The target is a protein from the Fels-1 prophage.

Target sequence: MSTELKQKLIALLEEQFIRSDDKVTFDYVMQRKIKSLGYHLQRNFAISLSGRRRGFIDCLVTTPDGQRCAIEVDKKSPRKRSLMKLADLPADMSGFVLLRDGKHPLRYVENGVDVIRATKFKQ

The binder is a nanobody, numbered here sequentially along its chain rather than by an antibody scheme.

Starting sequence: QLQLVESGGGLVQAGGSLRLSCTASGSTLLMGWFRQGPGKEREFVASIFVESGAKYYVDSVKGRFTISRDNAKNTLYLQMNSLKSEDTAVYYCAARPLDPSDPRLHWGKGTRVTVSS

The two are predicted to dock like this:
């Protein structure tokens, strides 16, 4: 189970982003943060979900020892499709929603899925 | 279906060297070595991300083991130097396929390494 990987990524990605409203810059910063741990990141990755059908995950993180965590990157609130995909992940894969913006709590659960909001840097 | 075939295990004296090989039948994202010693759980040893070439090792083998890959042959190597009795284990090749439709970590059958004192 990749619960430890999920918690490590949550701690990493809820910290300080300098402009979460610009998706290109946010994605660049997110990638650099993840790669700094020595992890591999794939974008828009197709995966088989719990025997139903294939889904596309915004970000798939793979560790050197083969653990995986799926991240759906949403703006101010989780999309229904993000929640559905993350709820239906294979048993050996964890996942969460990362919000780039908005005023939701920094961490909460919606429909059984962890939702994390990235925080902006203070100047 | 991704298949992994290991070779190169054997009996070696402490302080000696062995080179393990693992050939994959298809494209991989990540290849690595795990080992399971007598009465112990399987543990990570080393891995390499195929595209970037980035390499990772468990602390107990750093400086003694070197992972490498021949991309043309789809073959992973583990050069094991300065072997110790605690390195005695069955060594398993493992891989994440490049194919996104296969969500599993794939395993070889293993090759036995015995380090005698």
């Amino acid at each position: 189970m990749s619960t430890e990987l999920k918690q490590k990524l949550i701690a990493l990605l809820e910290e300080q982003f300098i402009r979460s409203d610009d998706k290109v810059t946010f994605d660049y910063v997110m990638q650099r943060k993840i790669k700094s741990l020595g992890y591999h990141l794939q974008r828009n990755f197709a995966i088989s979900l719990s025997g139903r059908r294939r889904g596309f995950i915004d970000c798939l993180v793979t560790t050197p020892d083969g653990q995986r965590c799926a991240i759906e990157v949403d703006k101010k609130s989780p999309r229904k499709r993000s929640l559905m995909k993350l709820a239906d992940l294979p048993a050996d894969m964890s996942g969460f929603v990362l919000l780039r913006d908005g005023k939701h709590p920094l961490r909460y659960v919606e429909n059984g899925v962890d939702v994390i909001r990235a925080t902006k840097f203070k100047q | 279906q991704l298949q992994l075939v290991e070779s190169g295990g054997g009996l070696v004296q402490a302080g000696g060297s062995l080179r393990l090989s693992c050939t994959a039948s298809g494209s991989t994202l990540l290849m690595g070595w795990f080992r399971q010693g007598p009465g112990k759980e399987r543990e990570f040893v080393a891995s390499i991300f195929v595209e970037s070439g980035a390499k990772y090792y468990v602390d107990s083998v750093k400086g003694r083991f070197t992972i490498s890959r021949d991309n043309a042959k789809n073959t992973l190597y583990l050069q094991m130097n300065s072997l110790k009795s605690e390195d005695t284990a069955v060594y398993y090749c493992a891989a994440r396929p490049l194919d996104p439709s296969d969500p599993r970590l794939h395993w070889g059958k293993g090759t036995r390494v015995t380090v005698s004192s």

The site combines strand residues of the target, including H40, F45 to S48, R54, T62, G66 and R68, with loop residues such as G38, P64, D65, P90 and M93. All structures and binding effects described here come from computation rather than measurement. Each variant is made by swapping binder residues in the best design so far, the incumbent, and is compared with it.

## Variant 1

For Y56V with S101T, predicted binding is far lower. In the starting design, binder Y56 lies against target G38 and P64 and hydrogen-bonds to the G38 backbone, while binder S101 makes a backbone hydrogen bond to target S48. Valine lacks tyrosine's reach and hydroxyl, a plausible cost, but the variant has no reliable pose in which to check this.

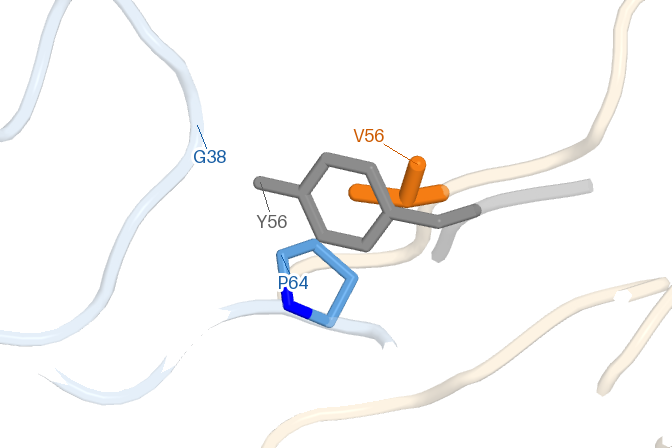
Y56V near target G38 and P64, with the old side chain gray, the new one orange and target residues blue. Only one of the repeated predictions is pictured each time, with dashes for its possible hydrogen bonds; the discussion ignores those that don't recur across predictions.

## Variant 2

F49S with P100A greatly weakens predicted binding. Binder F49 rests on target H40, T62, T63 and P64, and binder P100 on target F45 and A46. The variant cannot be placed with confidence. Serine probably leaves much of the ring's space empty, although losing the rigid proline may also contribute.

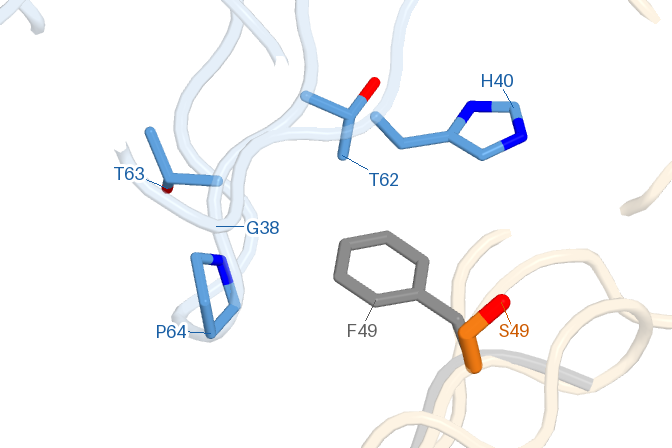
F49S laid onto the incumbent's pose, with target H40, T62, T63 and P64.

## Variant 3

With L29Q and Y56N, modelled binding suffers badly. Binder L29 touches target H40 in the incumbent, and Y56 spans target G38 and P64. Both swaps replace a good packing surface with a polar amide, which may be why no dependable complex emerges.

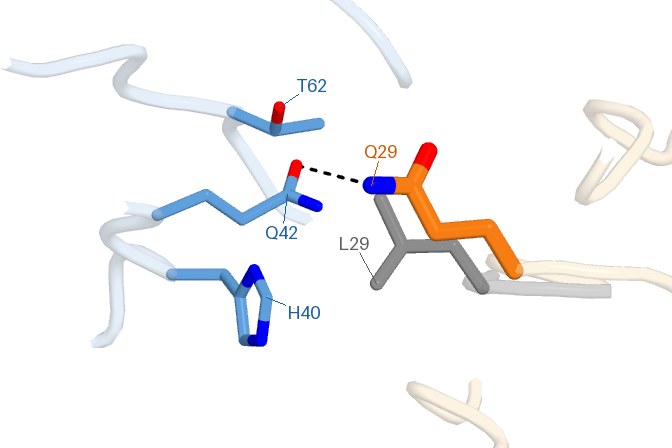
L29Q beside target H40, Q42 and T62.

## Variant 4

Binding after L30Y and Y56L is predicted to be sharply reduced. Both original binder residues lean on target P64. Tyrosine may be too bulky at position 30, and leucine at 56, though hydrophobic, cannot offer a side-chain hydrogen bond to target G38. Without a trustworthy pose, both explanations stay open.

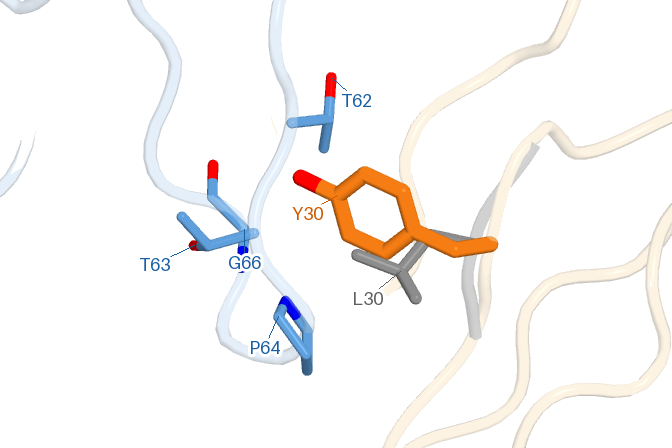
L30Y superimposed on the incumbent's pose, near target T62, T63, P64 and G66.

## Variant 5

Carrying L30Y and P100S, the nanobody is expected to bind far more loosely. The swaps alter its contacts with target P64 and with target F45 and A46, and its placement becomes uncertain. L30Y has now fared poorly with different partners, which casts suspicion on it without isolating it.

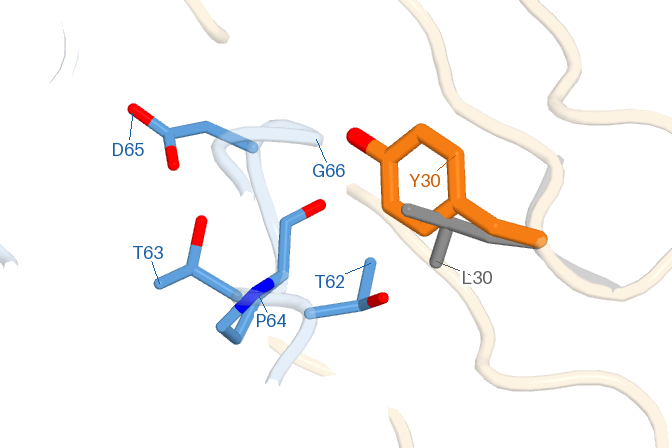
L30Y overlaid on the incumbent's pose, alongside target T62 to G66.

## Variant 6

Per the model, binding after Y56Q and P103D moves steeply downward. Binder P103 only grazes target R68 and D92, so an aspartate there could meet either attraction or repulsion. Glutamine at 56 removes the ring that lies on target G38 and P64. No convincing pose results, and the starting design remains the incumbent.

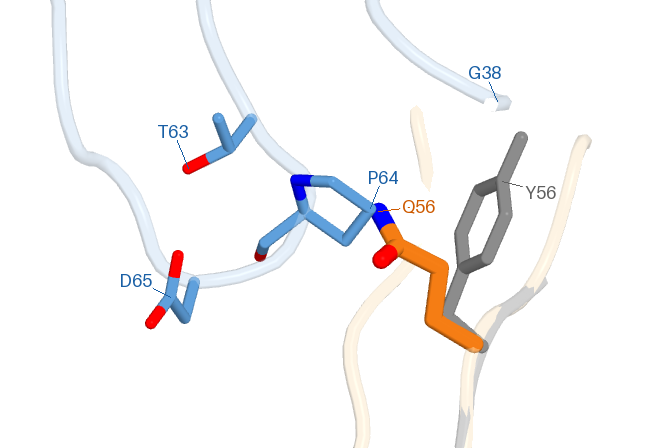
Y56Q laid onto the incumbent's pose, near target G38, T63, P64 and D65.

## Variant 7

For R96H with P103S, predicted binding is far higher. Binder R96 holds a positive charge close to target R68. Histidine, mostly neutral, keeps the hydrogen bond to the target G66 backbone and fits against G66 and R68, plausibly with less repulsion. Meanwhile, binder S103 makes a backbone hydrogen bond to R68, which proline only brushed, and binder L105 settles against G66. Either swap could supply the gain, and both are carried forward in the new incumbent.

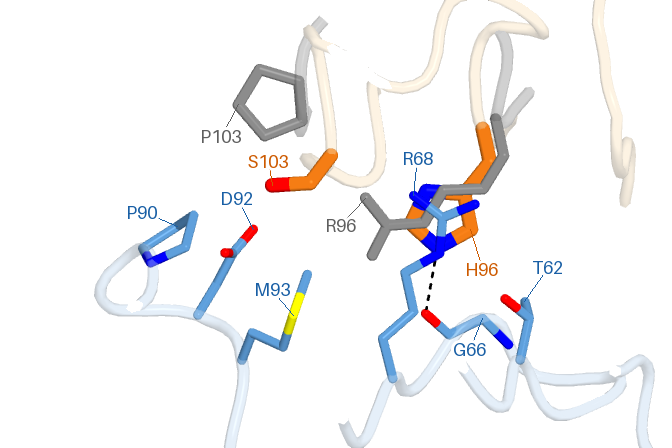
R96H and P103S among target G66, R68, P90, D92 and M93.

## Variant 8

Combining F49Y, Y56F and H96N severely weakens computed binding. F49Y adds a hydroxyl where the binder meets target H40, T62 and P64, Y56F removes the hydroxyl suited to bonding with target G38, and H96N takes away the ring beside target G66 and R68. Each change looks modest, yet together they leave no reliable pose.

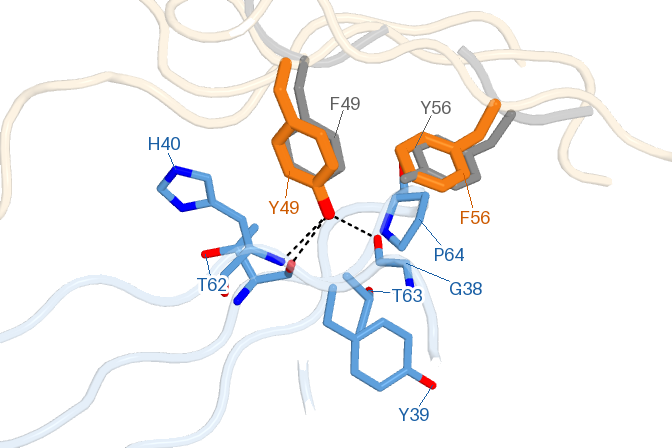
F49Y and Y56F with target G38, H40, T62 and P64.

## Variant 9

With Y56N and S103R, predicted binding suffers heavily. Asparagine is probably too short to reproduce tyrosine's contacts with target G38 and P64. Arginine adds positive charge at a binder position that bonds to target R68, so repulsion is also possible, though the complex is too uncertain to show it.

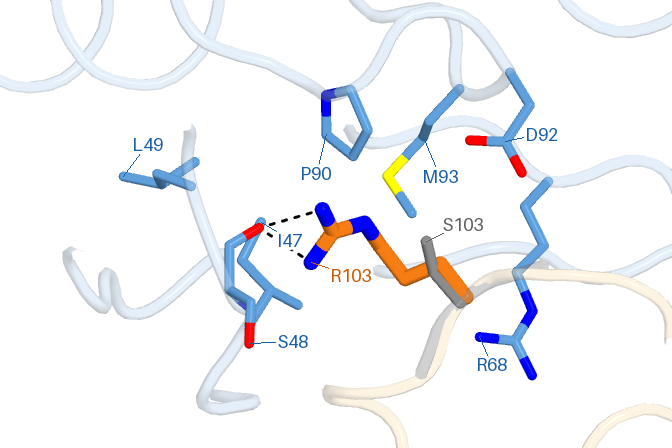
S103R near target I47, R68, P90, D92 and M93.

## Variant 10

Binding after S101D and L105I is computed to be greatly reduced. In the incumbent, binder S101 scarcely reaches target S48, and binder L105 sits against target G66. An added charge or a branch nearer the backbone might disturb this binder loop, but such light contacts do not explain why the variant has no credible pose.

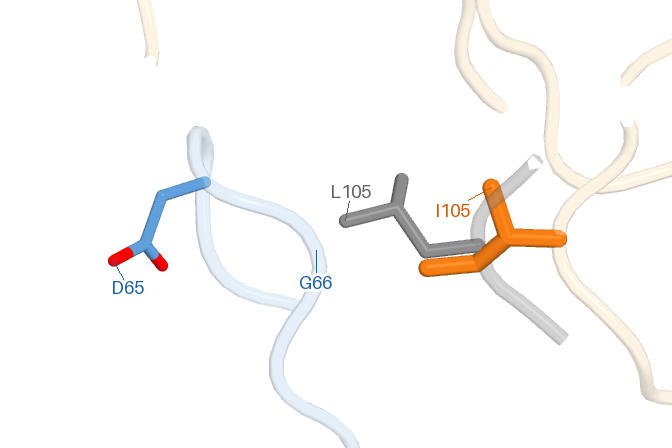
L105I beside target D65 and G66.

## Variant 11

Bearing H96Y, P100E and S103A, the nanobody is predicted to bind more loosely. Locally the fit looks good: binder Y96 keeps the bond to target G66 and also reaches T62, E100 meets target F45, and A103 contacts target F45 and I47 while retaining the backbone bond to R68. Elsewhere, however, binder F34 leaves target D65 and binder L105 leaves G66. These losses may outweigh the new contacts.

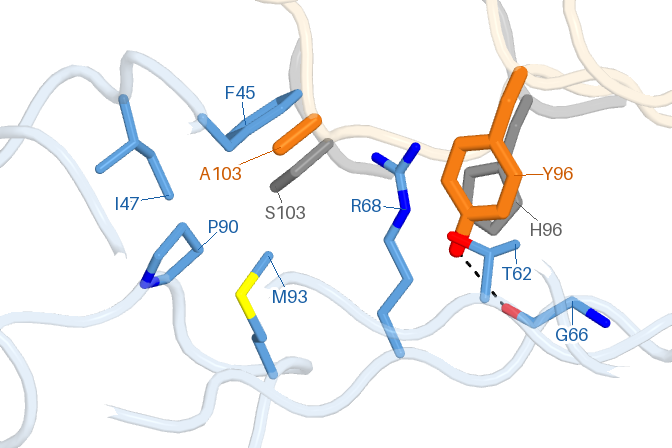
H96Y and S103A with target F45, I47, T62, G66 and R68.

## Variant 12

In the model, S47T with Y56P moves binding far below the incumbent's. Binder S47 and Y56 hydrogen-bond to the target backbone at P64 and G38, respectively. Threonine keeps a hydroxyl but adds a methyl that may crowd it, while proline has no hydroxyl and can distort a strand. The resulting placement is unreliable.

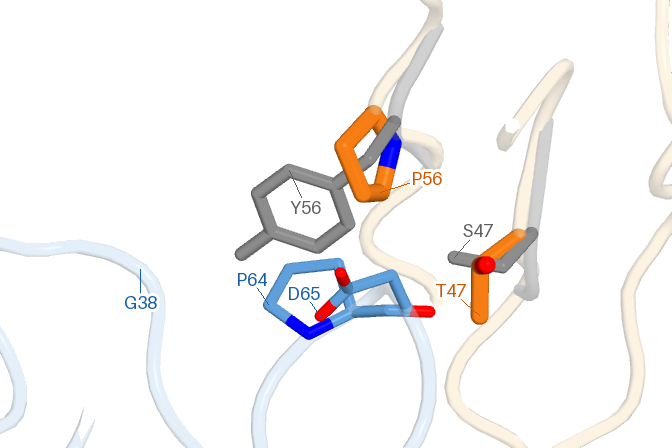
Y56P and S47T set onto the incumbent's pose, near target G38, P64 and D65.

## Variant 13

For L29Y with R104K, predicted binding is lower. Binder Y29 trades leucine's contact with target H40 for contacts with Q42 and T62 and hydrogen bonds to T62 and R68. Position 104 stays marginal near target D92. Binder P100 gains contact with target A46, but L105 again loses target G66. The contacts do not clearly explain the decline, and they show that added hydrogen bonds need not improve a design.

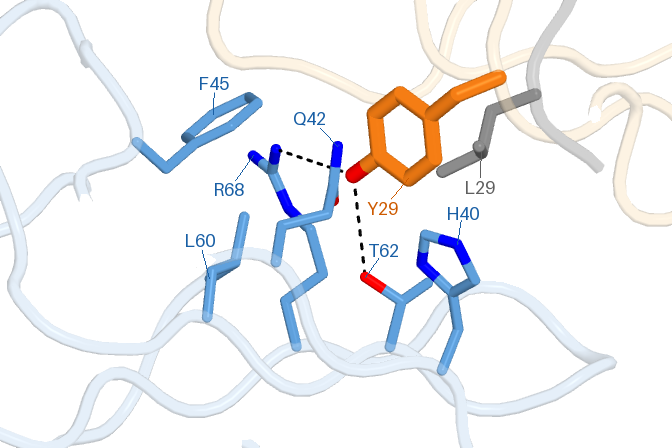
L29Y among target H40, Q42, T62 and R68.

## Variant 14

Together, P100I, S101Y and S103P improve predicted binding. Where binder S101 only skimmed target S48, Y101 lies across A46, I47 and R54 and hydrogen-bonds to R54. Binder P103 retains the backbone bond to target R68 and nestles against F45, I47, P90 and M93, a hydrophobic patch that suits its ring. Binder I100 merely brushes F45, so the other swaps seem likelier contributors, although none is isolated.

Proline at 103 made little contact in the starting design, which suggests that its fit depends on the surrounding loop. All three swaps pass into the new incumbent.

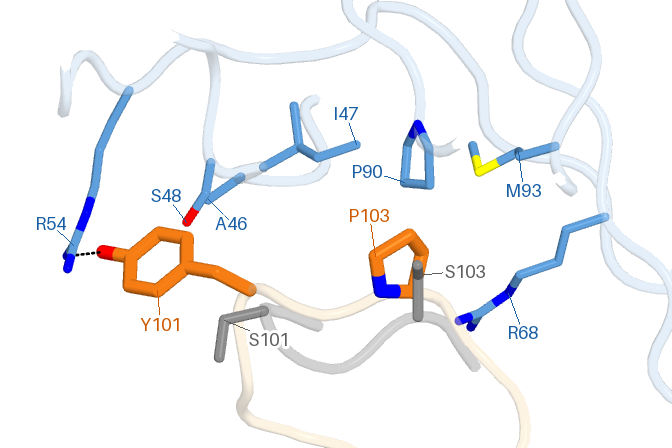
S103P and S101Y with target A46, I47, R54, R68, P90 and M93.

## Variant 15

With Y101R and R104K, modelled binding suffers. Binder R101 gives up tyrosine's packing and hydrogen bond and brings a positive charge near target R54, where it is probably repelled. Binder R104 rests on target D92 in the incumbent, whereas lysine hardly reaches it. Closer contact between binder I100 and target F45 evidently does not compensate.

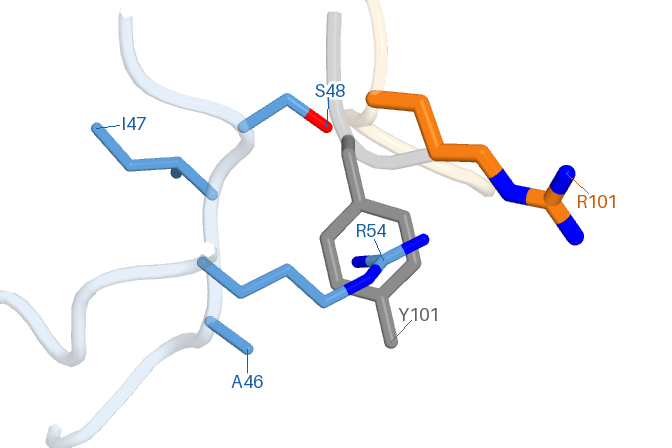
Y101R beside target A46, I47, S48 and R54.

## Variant 16

Binding after L29Q, Y56D and Y101F is predicted to be much reduced. Glutamine makes the binder more polar beside target H40, aspartate puts a short, charged group in place of the ring near target G38 and P64, and phenylalanine lacks the hydroxyl that can bond to target R54. The pose is uncertain, and the loss cannot be assigned to any one swap.

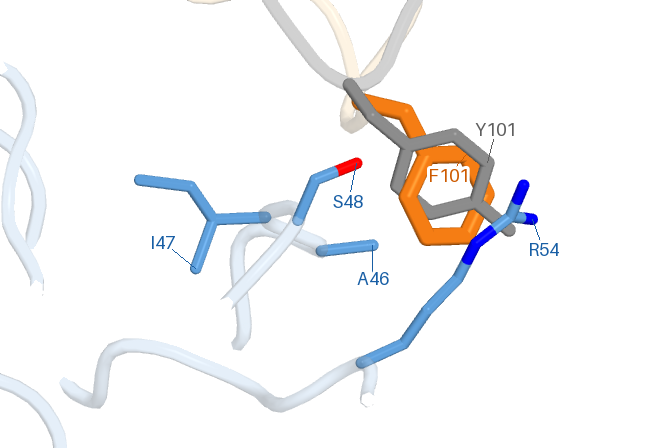
Y101F overlaid on the incumbent's pose, with target A46, I47, S48 and R54.

## The resulting design

Variant 14 ranks best overall. It differs from the start by R96H, P100I and S101Y, with position 103 back at proline. Its predicted binding is far better than the starting design's, and its interface is modelled with moderate confidence.

Final sequence: QLQLVESGGGLVQAGGSLRLSCTASGSTLLMGWFRQGPGKEREFVASIFVESGAKYYVDSVKGRFTISRDNAKNTLYLQMNSLKSEDTAVYYCAAHPLDIYDPRLHWGKGTRVTVSS

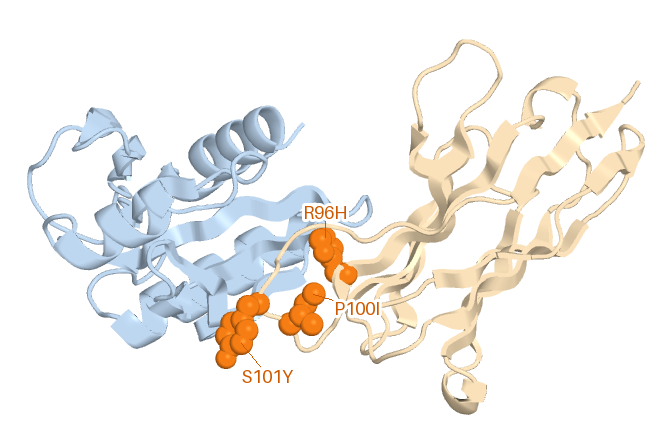
The final complex, with the target pale blue, the binder pale orange and the side chains changed by R96H, P100I and S101Y as orange spheres.

The predictions favor a binder that surrounds target P64 and D65 with aromatic side chains at positions 34, 44, 49 and 56, reaches the target backbone through S47 and Y56, and keeps L29 against target H40. Every variant that replaces Y56 fares far worse, although always alongside other swaps.

Further along the binder, they favor a compact, largely neutral hydrogen-bonding residue at 96, here histidine, beside target G66 and R68. Tyrosine at 101 offers both a ring and a hydroxyl toward target R54, and proline at 103 suits the hydrophobic patch around target F45 and I47. Binder R104 and L105 add contacts with target D92 and G66, respectively.

The same predictions argue against positive charge next to target R54 or R68, against shrinking the aromatic residues at binder positions 49 and 56, and against bulky swaps whose new contacts come at the expense of existing ones around target D65 and G66.